# Fitting a minibinder to the active site of staphopain A

The catalytic cysteine of staphopain A, a secreted protease of Staphylococcus aureus, lay at the heart of the site covered by a 79-residue helical minibinder. All structures and binding effects described here came from computation rather than experiment.

The target sequence: YNEQYVNKLENFKIRETQGNNGWCAGYTMSALLNATYNTNKYHAEAVMRFLHPNLQGQQFQFTGLTPREMIYFEQTQGRSPQLLNRMTTYNEVDNLTKNNKGIAILGSRVESRNGMHAGHAMAVVGNAKLNNGQEVIIIWNPWDNGFMTQDAKNNVIPVSNGDHYQWYSSIYGY

The starting binder: MKLDVEKLSEEELEYILEIVMFGSGDLDQLERRIEELEKNKEENPEEYEELKAIYEDRIEIWFAAREELERIRRERGRQ

A script chose the substitutions. Each variant was built on the best design so far, called the reference, and compared with it.

## The cleft and its rims

The first variant combined p.Phe22Tyr in the binder's first helix with p.Gln29His and p.Arg32Ser in its second, and predicted affinity decreased. Phe22 had rested among the target's Pro67, Leu106, Gly119, His120 and Tyr168. Tyrosine added a hydrogen bond to Tyr168 but lost Leu106, His120 and a backbone hydrogen bond with target Leu65. Binder His29 kept the contacts of glutamine, while Ser32 no longer reached target Asn161. The cost could not be assigned to any one substitution.

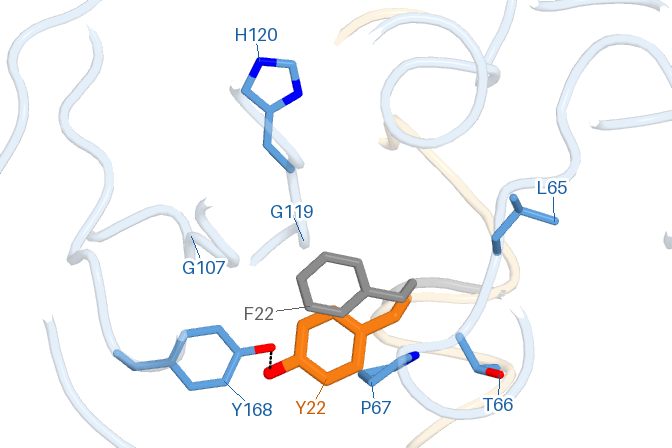
The p.Phe22Tyr substitution, with the old side chain in gray, the new one in orange, and target residues including Pro67, His120 and Tyr168 in blue. Each close-up shows one of several predicted models, with close polar atoms joined by dashes; some don't hold up in repeat predictions, and the text doesn't count them.

In the third helix, p.Trp62Phe left predicted affinity about the same and was not kept. Tryptophan had lain against the target's Gly115 and Met116, whereas phenylalanine touched only Met116. A smaller aromatic ring appeared sufficient here.

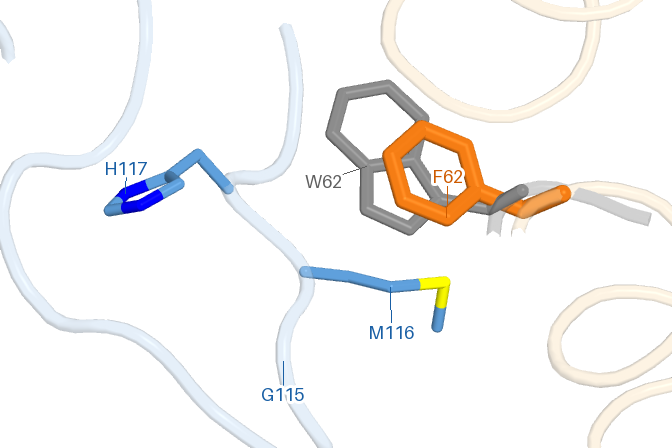
The p.Trp62Phe substitution beside target Gly115, Met116 and His117.

Next came p.Met21Tyr in the first helix, p.Asp26Gly in the following loop and p.Ile59Lys in the third helix. Their joint predicted effect was neutral, and the reference stood. Glycine gave up the aspartate's hydrogen bonds to target Gln18, His120 and Trp143, keeping only a backbone bond with target Gly22. Binder Tyr21 shifted its packing to the target's Met116 and His117, while Lys59 retained Met116 but lost target Asn114. New hydrogen bonds from binder Gly23 and Ser24 to the target backbone may have offset the losses.

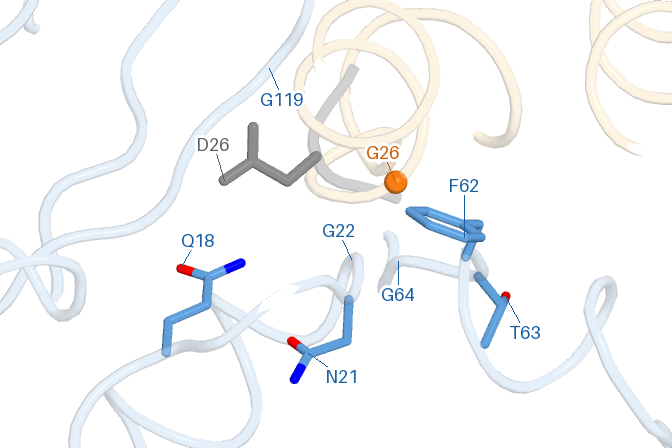
The p.Asp26Gly substitution among target residues including Gln18, Gly22 and Gly64.

On its own, p.Arg32Leu in the second helix underperformed in silico. Arginine had leaned on target Asn161, but leucine found no stable partner, and nearby binder Gln29 lost its hold on target Gly19 and Trp143. Together with the earlier serine variant, this suggested that a long polar side chain suited this rim.

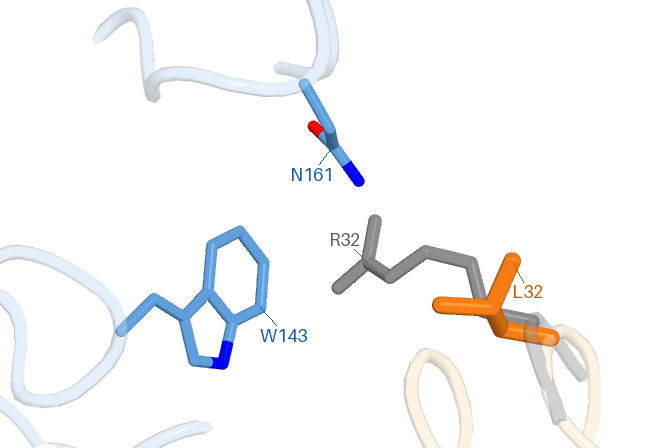
The p.Arg32Leu substitution near target Trp143 and Asn161.

Combining p.Leu27Met in the second helix with p.Trp62Tyr and p.Arg76Lys in the third made little predicted difference, so none was carried forward. Methionine covered target Met116 and Ala118 as leucine had, and tyrosine kept Met116 while losing target Gly115. Binder position 76 had no lasting contact with either side chain. Each exchange largely preserved the original chemistry.

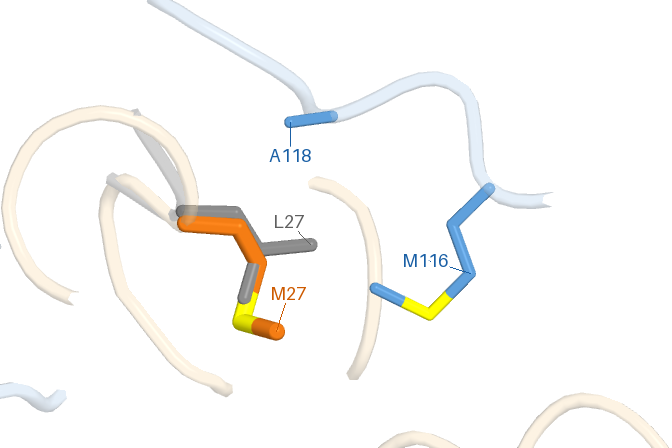
The p.Leu27Met substitution beside target Met116 and Ala118.

In the first helix, p.Ser24Lys was expected neither to help nor to hurt, and serine stayed. Both residues merely grazed the target's Phe62, Thr63 and Gly64, so the added length and charge found no partner.

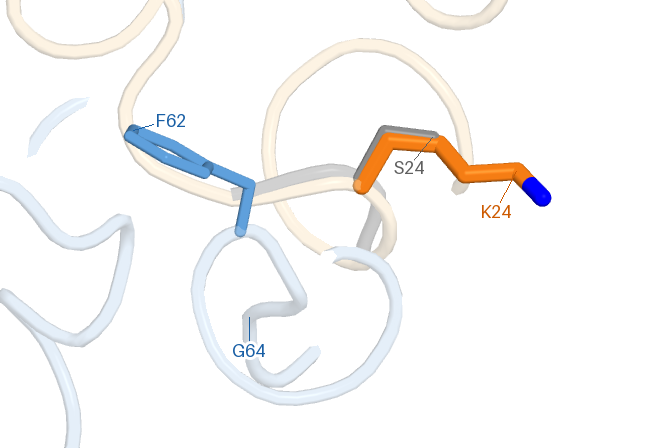
The p.Ser24Lys substitution near target Phe62 and Gly64.

## The target's Asn114 loop and catalytic center

The third-helix substitution p.Phe63Asn increased predicted affinity, and this variant became the reference. Phenylalanine had made no consistent contact, whereas asparagine formed a hydrogen bond to the backbone of target Asn114. Exposed loop backbone offers polar groups that an amide can pair with and a phenyl ring cannot, which plausibly explained the gain. Elsewhere, binder Arg32 traded its contact with target Asn161 for a hydrogen bond to target Asn20.

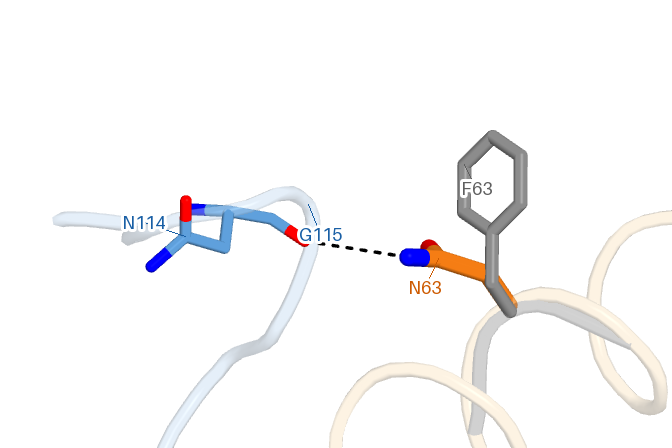
The p.Phe63Asn substitution beside target Asn114 and Gly115.

For p.Asp26Asn, in the binder's loop, the predicted effect was slightly negative. Asparagine still sat against the target's catalytic Cys24 and bonded to His120, but lost hydrogen bonds with Gln18, Gly22 and Trp143. Binder Asn63 also lost its new bond. A carboxylate may have fitted this cluster of hydrogen-bond donors better than an amide, although the earlier glycine variant showed that it could be spared alongside other changes.

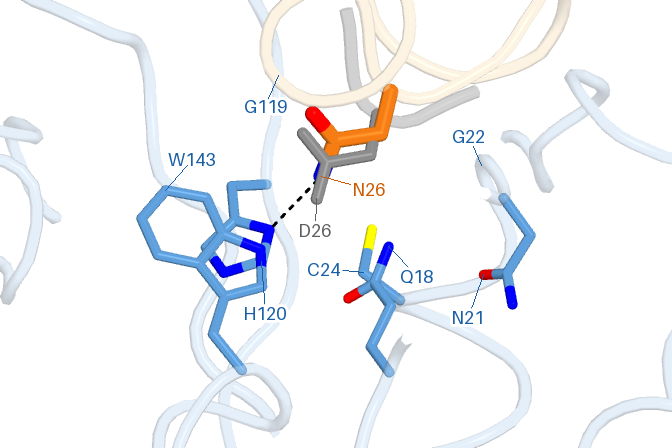
The p.Asp26Asn substitution among target residues including Gln18, Cys24, His120 and Trp143.

## The flanks at target Arg68 and Trp143

With p.Tyr15Trp in the first helix, predicted affinity held steady and the reference was unchanged. The larger ring kept tyrosine's contact with target Arg68 and also reached target Thr66, while binder Arg32 lost its bond to target Asn20. Covering more of this edge brought no net benefit.

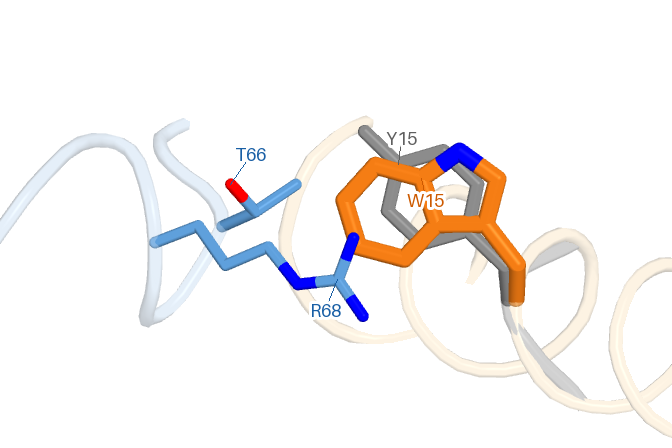
The p.Tyr15Trp substitution beside target Thr66 and Arg68.

A variant carrying p.Leu27Met and p.Asp28Ala in the second helix and p.Lys52Met in the third outperformed the reference in silico, and all three were carried forward. Binder Met27 kept target Met116 but lost Ala118, and position 52 had no steady contact before or after. Binder Asp28 had formed a salt bridge with target Arg109 and hydrogen bonds with Asn161 and Tyr165, yet it also lay close to the target's negatively charged Asp163. Alanine kept only the packing against target Trp143. Relief from charge repulsion, or from the cost of stripping water off a carboxylate, may have outweighed the lost bonds, though no variant isolated that substitution.

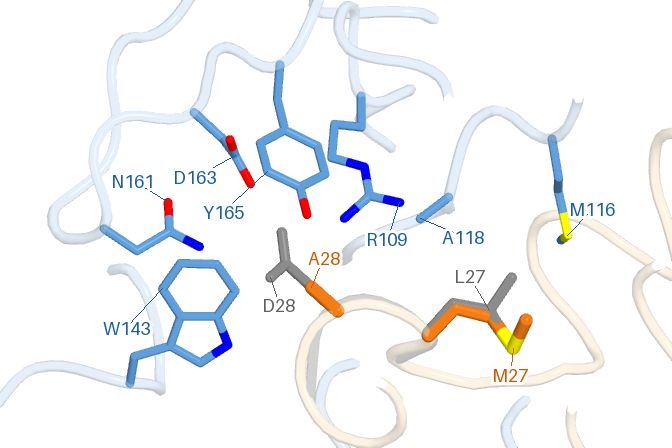
The p.Asp28Ala and p.Leu27Met substitutions with target residues including Arg109, Met116, Trp143 and Asp163.

## The walls at target Phe62 and Met116

Further along the second helix, p.Arg33Thr was expected to hurt. Threonine preserved arginine's contact with target Phe62 and added a hydrogen bond to target Asn20. However, binder Arg32 lost its own bond to Asn20, Glu50 parted from target Gln58, and Trp62 lost a hydrogen bond to target Gly115. The new local bond apparently did not repay the wider rearrangement.

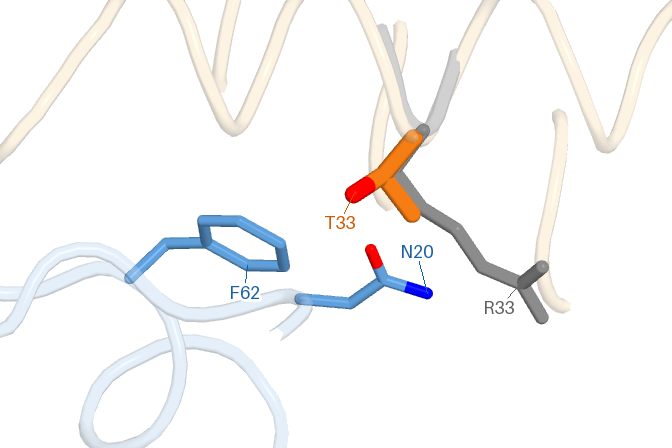
The p.Arg33Thr substitution near target Asn20 and Phe62.

Tested alone on the current reference, p.Trp62Tyr had a slightly positive predicted effect and was kept. Tryptophan had by now been hydrogen bonding to the backbone of target Gly115. Tyrosine instead packed against Gly115 and Met116, and binder Arg66, a helical turn away, took over the backbone bond. That arrangement may have depended on its surroundings, since the same substitution had been part of a neutral variant earlier.

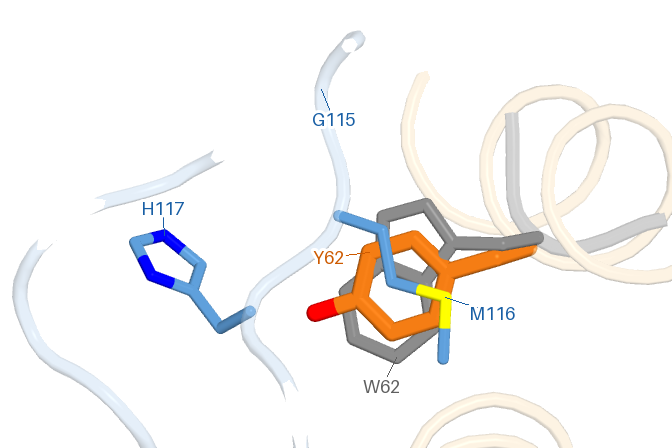
The p.Trp62Tyr substitution beside target Gly115, Met116 and His117.

## Around target Tyr165, Gly115 and Tyr168

Back in the second helix, p.Ala28Thr performed on a par with the reference in silico, so alanine remained. Threonine kept the contact with target Trp143 and added hydrogen bonds to target Arg109 and Tyr165. Both small, uncharged residues suited the position, perhaps because the extra bonds only replaced ones otherwise made with water.

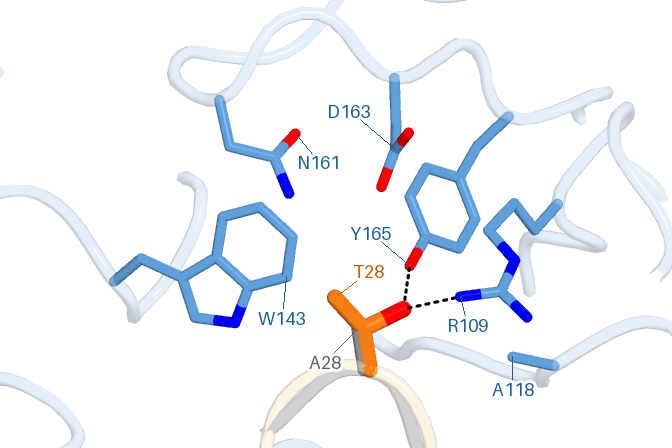
The p.Ala28Thr substitution among target residues including Arg109, Trp143 and Tyr165.

When p.Ser24Gly in the first helix was joined by p.Met52Lys and p.Arg66Lys in the third, predicted affinity decreased slightly. Binder position 24 still only brushed the target, position 52 still lacked a stable partner, and Lys66 kept the bond to target Gly115. Elsewhere, binder Glu18, Phe22 and Asp26 lost packing against target Tyr168, Gly107 and Trp143, respectively, although Phe22 regained its backbone bond with target Leu65. Glycine can loosen a helix, but the contacts did not single out a cause.

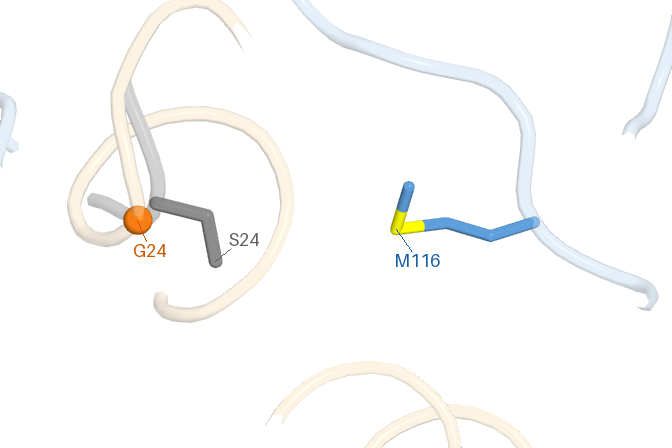
The p.Ser24Gly substitution near target Met116.

The charge reversal p.Glu18Lys, in the first helix, had no appreciable predicted effect and was not adopted. Both side chains lay against target Tyr168, suggesting that this contact relied more on their hydrocarbon stems than on their charged tips.

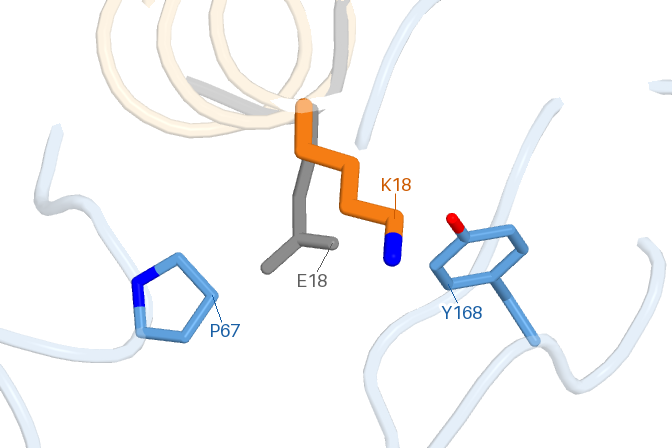
The p.Glu18Lys substitution beside target Pro67 and Tyr168.

## The whole interface

The best design carried p.Leu27Met, p.Asp28Ala, p.Lys52Met, p.Trp62Tyr and p.Phe63Asn. It far outperformed the starting binder in silico, and its interface was predicted with confidence.

Its sequence: MKLDVEKLSEEELEYILEIVMFGSGDMAQLERRIEELEKNKEENPEEYEELMAIYEDRIEIYNAAREELERIRRERGRQ

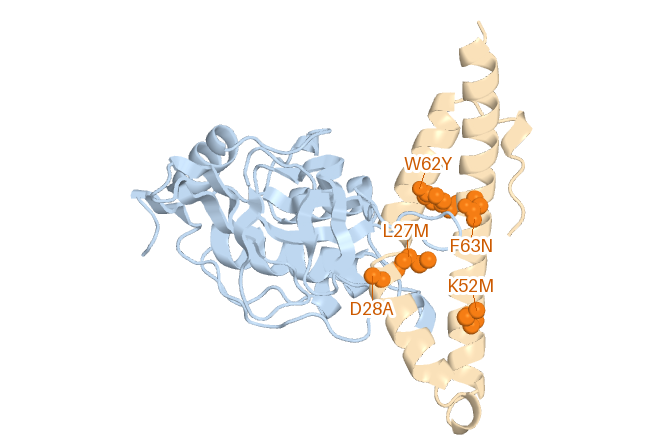
The final complex, with the target in pale blue, the binder in pale orange and side chains that differ from the start as orange spheres.

In the cleft, the predictions favored a binder with Phe22 against target Pro67, Leu106 and Tyr168, flanked by backbone hydrogen bonds from binder Met21 and Gly23. Binder Asp26 occupied the catalytic center, where it was modestly preferred to asparagine. In the second helix, the favored pattern was a hydrophobic residue at 27 against target Met116, a small uncharged one at 28 against target Trp143, and Glu31 paired with target Arg109 and Arg113. The third helix met the target's Asn114 to Met116 loop with an aromatic ring at 62, narrowly best as tyrosine, and with Asn63 and Arg66 bonding to its backbone.

The predictions argued against exchanging binder Arg32 for leucine or Arg33 for threonine. More tentatively, because the evidence came from combined substitutions, they disfavored tyrosine at binder position 22 and a negative charge beside target Asp163. Extra bulk at binder positions 15 and 24 brought no predicted gain.